# Mutating a minibinder against a VapC family toxin

The target is a VapC family toxin from a type II toxin-antitoxin system of Salinisphaera.

Target sequence: MLFWDACAVIYFVDNIEPWASRLSARLLELDSRFSGHAVSELSLLECRIKPLREQNAAVLAAYDRFFSRKDLLQVPVNKAVILEAARVRAAYNLKTPDAFQAASALSLAGEVLFVTNDRCFDKVLGLRTEIIE

The starting design is a helical minibinder of 70 residues: MTFEELKRLYERLERVIDRRGRRGGSLRIFRDQVARFLYAEAADVPIPDGALRRFAVLERHLDEIDAADA

Structure prediction before any mutation:
Amino acid sequence: MLFWDACAVIYFVDNIEPWASRLSARLLELDSRFSGHAVSELSLLECRIKPLREQNAAVLAAYDRFFSRKDLLQVPVNKAVILEAARVRAAYNLKTPDAFQAASALSLAGEVLFVTNDRCFDKVLGLRTEIIE
Amino acid sequence: MTFEELKRLYERLERVIDRRGRRGGSLRIFRDQVARFLYAEAADVPIPDGALRRFAVLERHLDEIDAADA
Repeated sequence: MLFWDACAVIYFVDNIEPWASRLSARLLELDSRFSGHAVSELSLLECRIKPLREQNAAVLAAYDRFFSRKDLLQVPVNKAVILEAARVRAAYNLKTPDAFQAASALSLAGEVLFVTNDRCFDKVLGLRTEIIE
Repeated sequence: MTFEELKRLYERLERVIDRRGRRGGSLRIFRDQVARFLYAEAADVPIPDGALRRFAVLERHLDEIDAADA
């Protein structure tokens, strides 16, 4: 399972370089090893803030299409994830949104690769990271 | 990249996705990105440079798949 941090979703959907191209290349390389894609439901909030503020209907529609995919697993922000995010934040001093992203990925069973551009996730025990440099 | 080139890329993606079956979850995501620009074009609105670079990456990857499947 490839779990996308909110920043990865933003870079991919909004075509923000250099990360959009680097993420694209890496996603294609990993496609033979990882067959599924997941996000946190919190990423709905994080992705929509800037385009809502800017009244960018085209980008909002692009996020709506991305999050409407049937083959995208959306991890709910439930009580278990909230408690895990609190523990992760306390243990690793992550900002609250980052702690939710990490907690959501940690809640998944099986092999999970956490896709991000932020090395702050490298310190989280049990979280396998793919850093887009 | 012209509309015709983008349409050919979309059709190529569909053929590769059909051939790969359950594999190619990323290819389906990329197909949606190509469709976004293919069907949103309404009066010579240019494709962003970032999207063009991503489509070039995608085309190279499809070449690798076709070579491996040959």

The site on the target is mostly helical. It combines nonpolar residues (Phe12, Leu27, Leu28) with polar ones (Asn15, Ser24, His37) and charges of both signs (Glu17, Asp31, Arg65, Arg69, Asp71).

Each effect described here rests on a model's assessment of a predicted interface, so structures and outcomes alike are computed rather than measured. Mutations are always in the binder. Each variant is built on the running best and replaces it only if predicted to bind better.

## The binder's second helix

The first variant combines I29A, D32Y and R36A. Binder Ile29 lies against target Phe12, His37 and Arg69, Asp32 forms a salt bridge with target Arg69, and Arg36 hydrogen-bonds to the target's Val13 backbone. The change seems to hurt predicted binding. Ala29 touches target Trp4 and Phe12, but the salt bridge and hydrogen bond are gone. Trimming two large side chains may leave the interface underfilled.

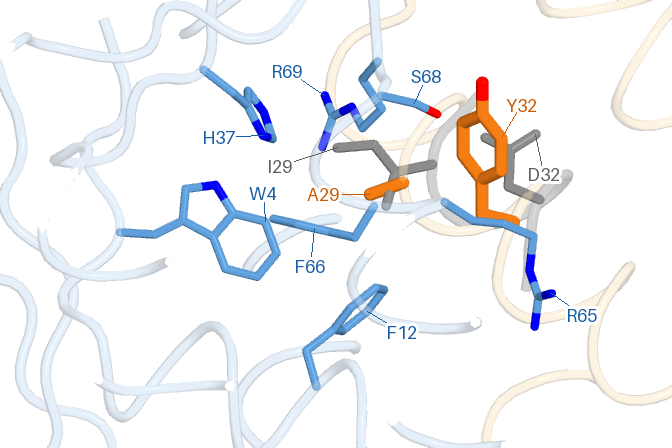
I29A and D32Y near target Trp4, Phe12, His37 and Arg69, with old side chains gray, new ones orange and target residues blue. Only one of the repeated predictions is pictured each time, with dashes for its possible hydrogen bonds; some don't hold up in repeat predictions, and the text doesn't count them.

With L27Q, D32E and R36K, the binder changes at the same two charged positions and at Leu27, which grazes target Leu28 and Asp31. Its predicted affinity holds steady. Gln27 hydrogen-bonds to target Asp31, while Glu32 and Lys36 lose their predecessors' bonds. Either those bonds are dispensable or new ones compensate, including a salt bridge from binder Arg28 to target Asp71.

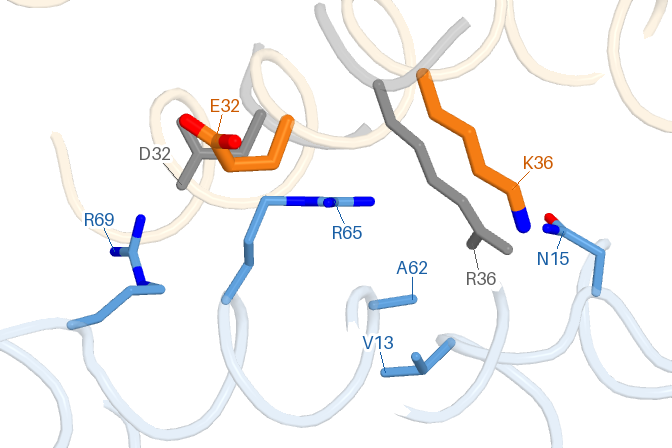
R36K and D32E near target Val13, Asn15, Arg65 and Arg69.

S26T alters a serine that hydrogen-bonds to target Leu27, Asp31 and His37. Per the model, binding moves sharply upward, and this variant becomes the running best. Thr26 keeps the bond to target His37 and nestles against Leu27 and Asp31, while binder His61 gains a hydrogen bond to target Asp31. Threonine's extra methyl group probably improves the fit without giving up the hydroxyl.

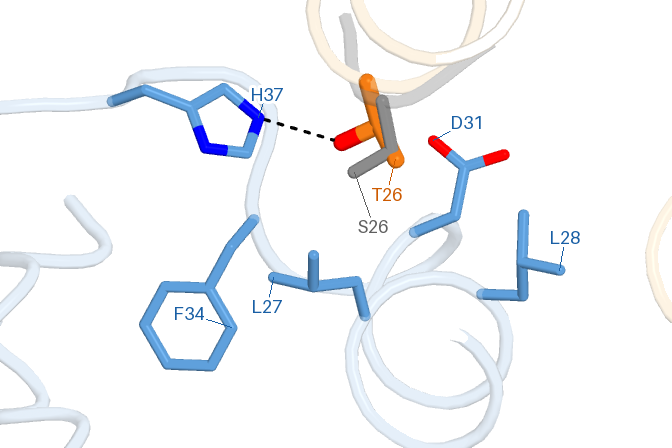
S26T among target Leu27, Leu28, Asp31, Phe34 and His37.

## Across the second and third helices

R28K, R36L and R54D replace three arginines. Binder Arg28 bonds to target Arg69 and Asp71, Arg36 to the target's Val13 backbone, and Arg54 to target Asn15. Once these mutations are introduced, the design is predicted to be a weaker binder. All those bonds disappear. Asp54 gains a hydrogen bond to target Ser21 but sits near the like-charged Glu17, and repulsion may add to the cost.

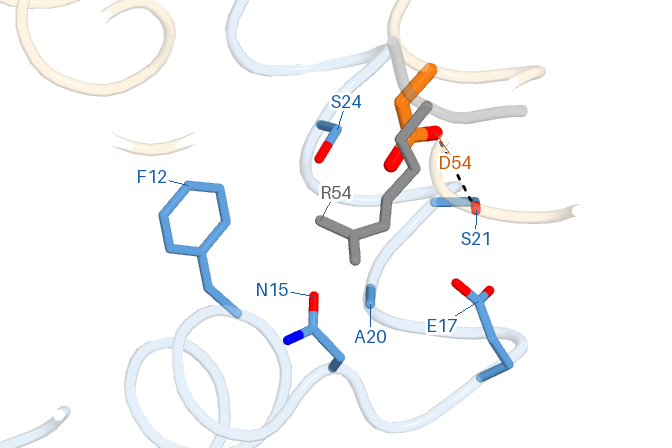
R54D near target Asn15, Glu17, Ser21 and Ser24.

L52V shortens a third-helix residue that has no lasting contact with the target. It makes predicted binding no different. Val52 also stays clear, which probably explains the tolerance.

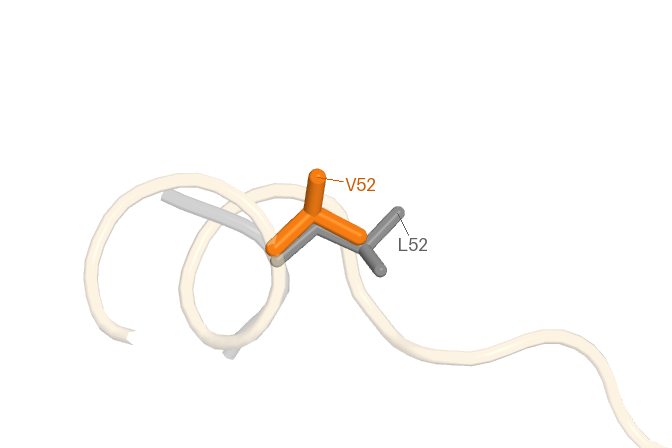
L52V, with no target residue close enough to draw.

The next variant carries L27W, R28D and Q33L. Binder Leu27 is peripheral, Arg28 pairs with target Asp71, and Gln33 rests on target Phe12. The combination seems to hurt modelled binding. Trp27 hydrogen-bonds to target Asp31, Leu33 only brushes target Phe12, and Asp28 confronts target Asp71 with a like charge. Turning attraction into repulsion is a plausible cause, though it is not tested alone.

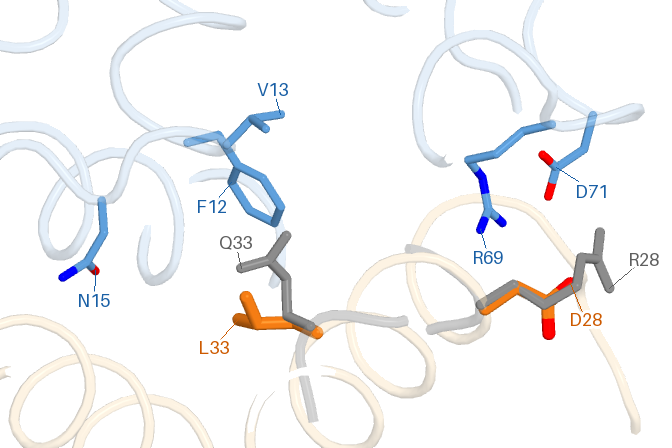
R28D and Q33L near target Phe12, Arg69 and Asp71.

F30H, R54N and H61F span both helices. Binder Phe30 covers target Phe12, Ser24, Leu27 and Leu28, Arg54 bonds to target Asn15, and His61 to target Asp31. Predicted affinity falls. His30 gains a hydrogen bond to target Ser24 but loses Leu27, and the bonds to target Asn15 and Asp31 from positions 54 and 61 vanish. A polar ring may suit the largely nonpolar patch poorly, though any of the three could be responsible.

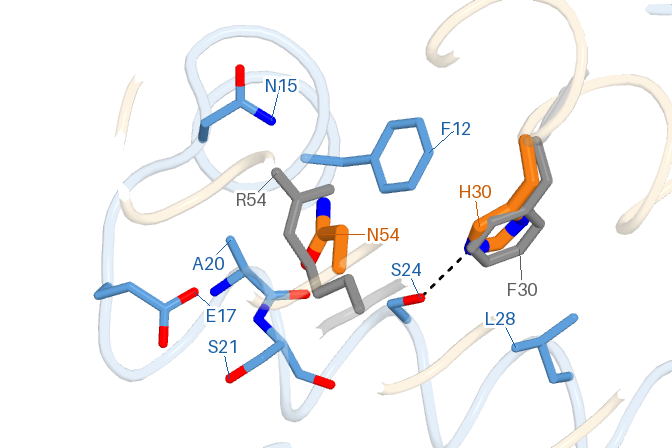
R54N and F30H near target Phe12, Asn15, Ser24 and Leu28.

## The rim and outlying positions

R23K changes a loop residue that skims target Asp31, Ser32 and Ser35. Per the model, binding moves neither up nor down. Lys23 is similarly peripheral and keeps the positive charge.

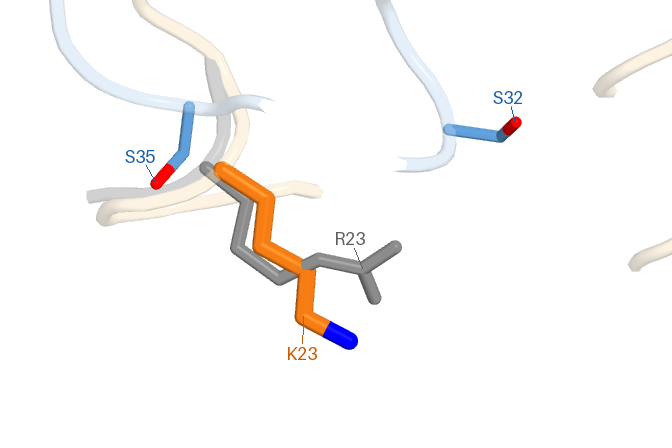
R23K beside target Ser32 and Ser35.

Q33L returns, now with R53Y. Binder Gln33 rests on target Phe12, and Arg53 makes only glancing contact with target Glu17. With this pair, the design is predicted to bind more tightly and becomes the running best. Tyr53 lies against target Ser21, Leu33 touches the target only lightly, and binder Val57 and His61 gain contacts with target Leu28. The ring may help seat the third helix, but the two mutations cannot be separated.

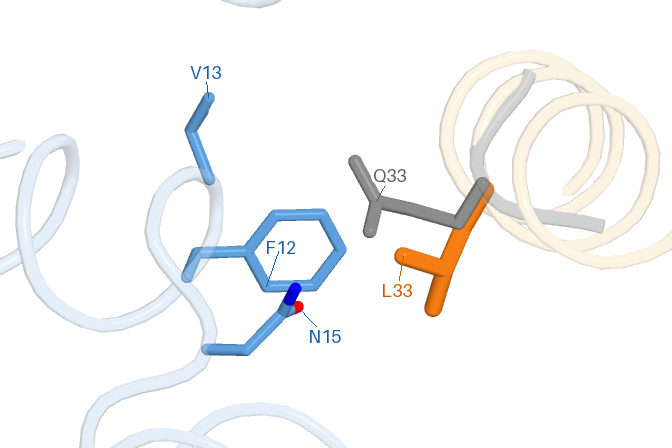
Q33L near target Phe12, Val13 and Asn15.

R8A removes a first-helix arginine that makes no persistent target contact. It leaves predicted binding no different. Ala8 is also out of contact, so the charge here appears unimportant to the interface.

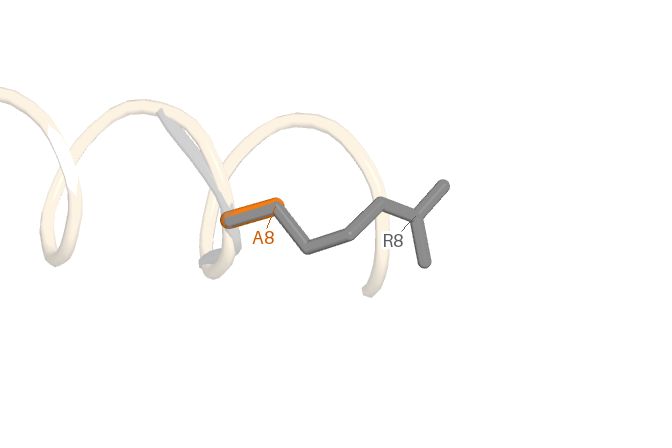
R8A, with no target residue within drawing range.

G24A adds a methyl group to a second-helix glycine that has no stable target contact. The change seems to do nothing to modelled binding. Alanine generally favors helices, but Ala24 gains no contact and brings no evident benefit.

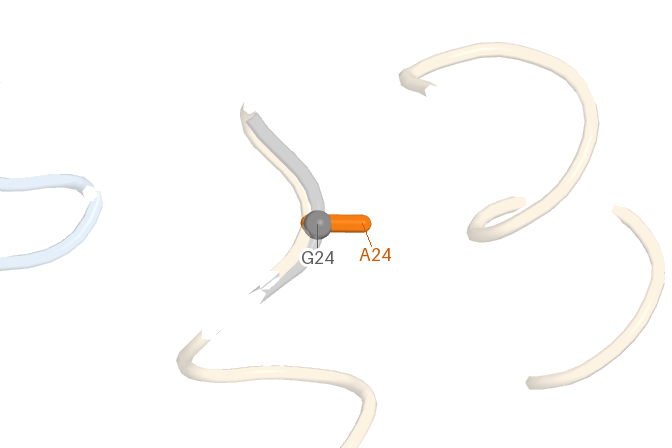
G24A, with no target residue near enough to show.

A51V enlarges a third-helix residue that does not reliably reach the target. Predicted affinity holds steady. Val51 meets target Asn15, while binder Val57 and His61 each lose a contact with target Leu28, so gain and loss may cancel.

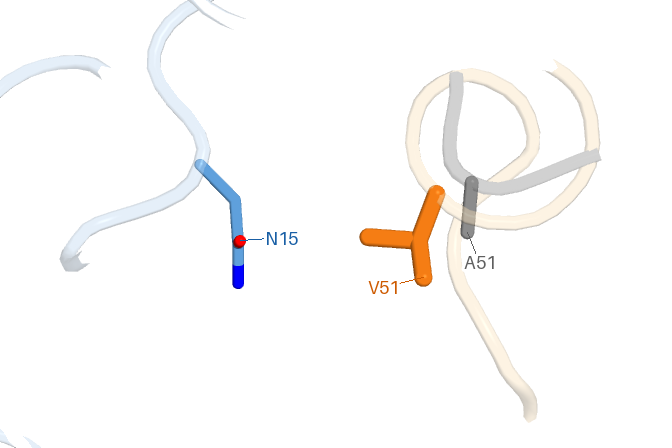
A51V beside target Asn15.

## Around target Asp31 and Leu28

R20W, T26V and P48I come together. Binder Arg20 forms a salt bridge with target Asp31, Thr26 hydrogen-bonds to target His37, and Pro48 grazes target Asn15. Per the model, binding moves steeply downward. Trp20 loses the salt bridge, and Ile48 makes no lasting contact. Val26 has threonine's shape and still fits against target Leu27, Asp31 and His37, but lacks the hydroxyl. Stripping polar partners from target Asp31 and His37 is a likely cause.

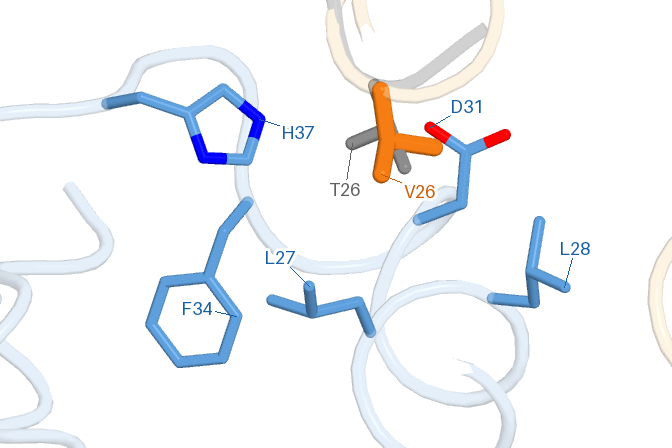
T26V among target Leu27, Asp31 and His37.

R36Y, Y53T and H61F follow. Binder Arg36 bonds to the target's Val13 backbone, Tyr53 lies on target Ser21, and His61 bonds to target Asp31 and the Leu28 backbone. The design is now predicted to be a much weaker binder. Tyr36 leans on target Arg65, Thr53 scarcely reaches target Ser21, and Phe61 touches target Leu28 without either hydrogen bond. Losses at three separate places probably add up.

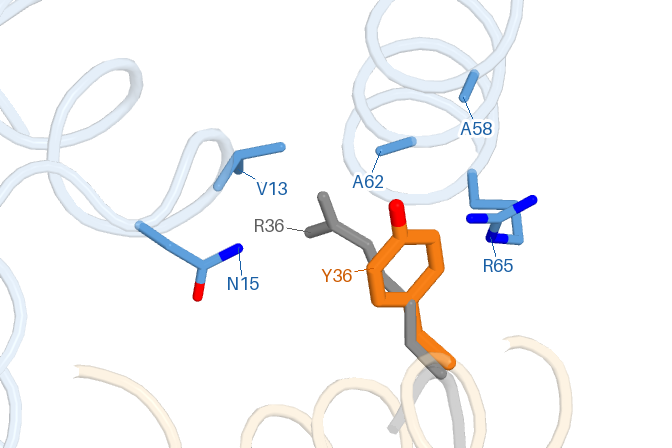
R36Y near target Val13, Ala62 and Arg65.

## The third helix and target Phe12

The next variant combines E41L, A51V and V57L. Binder Glu41 and Ala51 have no consistent target contact, whereas Val57 touches target Ala25 and Leu28. Together the mutations make predicted binding stronger, and all three are carried forward. Leu41 remains out of contact, Val51 meets target Asn15, and Leu57 touches target Ala25 but not Leu28. A51V alone was neutral, which points to the other two or to the combination. The contacts do not explain the gain.

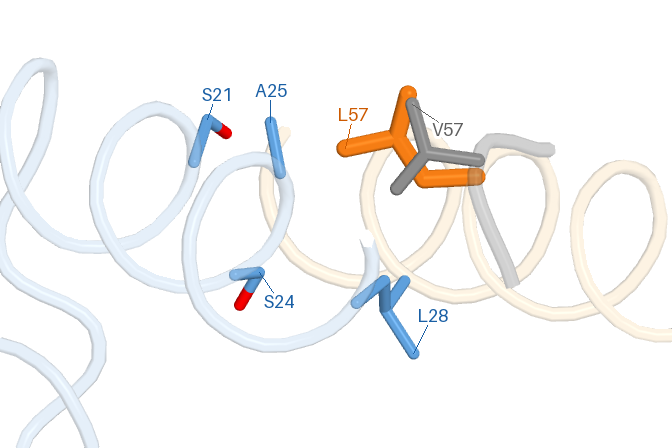
V57L near target Ser21, Ser24, Ala25 and Leu28.

R54Q replaces an arginine that now hydrogen-bonds to target Asn15, Ser24 and the Phe12 backbone, and lies along target Ala20 and Ser21. The change seems to do nothing to predicted binding. Gln54 retains contact with target Ser21 and the bond to Ser24. A flexible polar side chain apparently suffices, even without a charge.

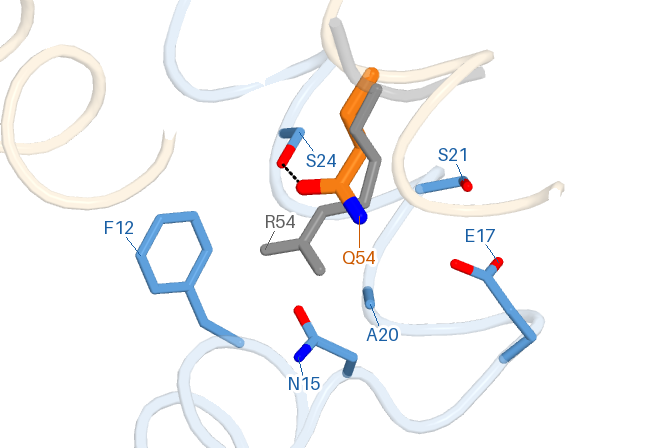
R54Q near target Phe12, Asn15, Ser21 and Ser24.

F30V, Y53H and R54V shrink three binder residues: Phe30 on the target's nonpolar patch, Tyr53 on target Ser21, and the hydrogen-bonding Arg54. Predicted affinity falls. Val30 reaches only target Leu28, His53 loses contact, and Val54 touches target Ser21 and Ser24 without hydrogen bonds. The smaller side chains probably cover too little of the site.

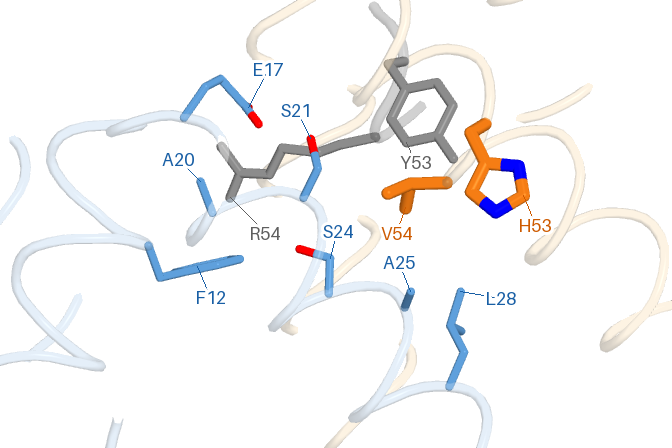
R54V and Y53H near target Glu17, Ala20, Ser21 and Ser24.

R20K and L33F alter the arginine paired with target Asp31 and the leucine that brushes target Phe12 and Asn15. Per the model, binding moves neither up nor down. Lys20 preserves the salt bridge, suggesting that either positive residue serves. Phe33 settles against target Phe12 with no net benefit.

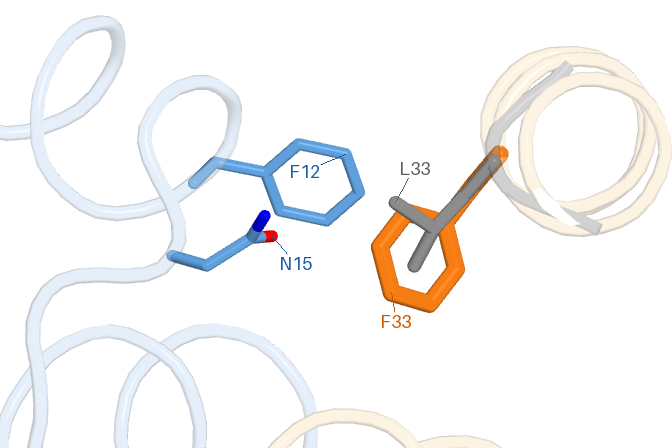
L33F beside target Phe12 and Asn15.

R54Y places a ring where binder Arg54 bonds to target Phe12, Asn15 and Ser24. Once it is introduced, the design is predicted to be a weaker binder. Tyr54 keeps the bond to target Asn15 and covers Ala20, Ser21 and Ser24, but loses the other two hydrogen bonds. Since glutamine was tolerated and kept the bond to target Ser24, that loss or the ring's rigidity is a likelier cause than the missing charge.

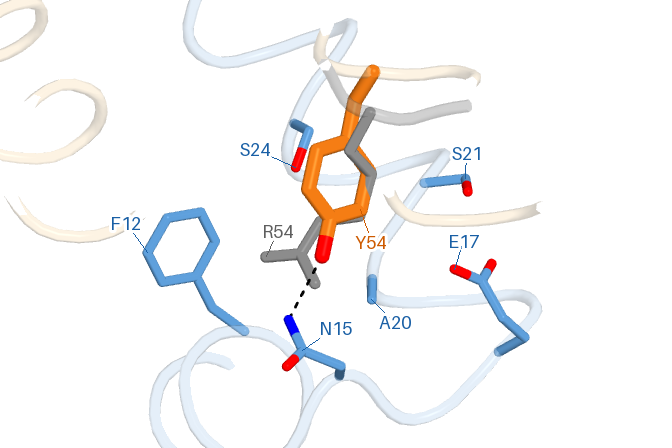
R54Y near target Phe12, Asn15, Ala20 and Ser24.

## What the target wants from a binder

The best design carries S26T, Q33L, E41L, A51V, R53Y and V57L, and is predicted to bind far better than the start, with a confidently modelled interface.

Final sequence: MTFEELKRLYERLERVIDRRGRRGGTLRIFRDLVARFLYALAADVPIPDGVLYRFALLERHLDEIDAADA

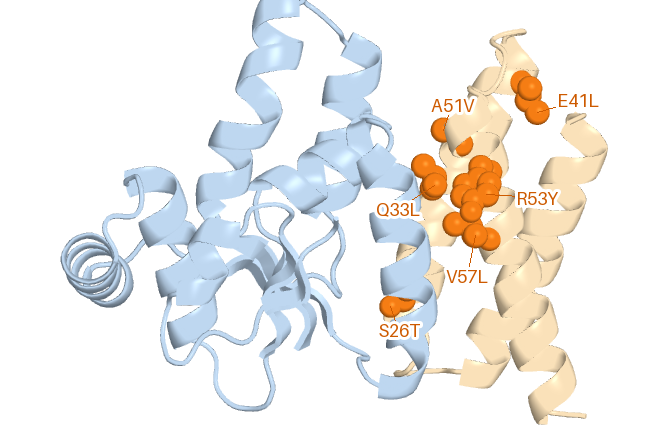
The final complex, with the target pale blue, the binder pale orange and side chains that differ from the start as orange spheres.

The predictions most clearly favor threonine at binder position 26, offering a hydroxyl to target His37 and nonpolar contact to target Leu27. At position 54 they favor a long, flexible polar residue, arginine or glutamine, over tyrosine.

The remaining preferences come from combined mutations and are less certain. The predictions favor large nonpolar residues, Ile29 and Phe30, against target Phe12 and its neighbors. They favor a positive charge at position 20 and histidine at 61 for target Asp31, and Arg28 for target Asp71. Asp32 and Arg36 supply further polar contacts, although conservative replacements are tolerated. Binder Tyr53 and Leu57 cover target Ser21 and Ala25.

The predictions argue against placing acidic residues beside target Glu17 or Asp71, shrinking the central nonpolar side chains, and trading polar partners of target Asp31 or His37 for nonpolar ones. Single mutations at outlying binder positions 8, 23, 24 and 52 bring no predicted gain.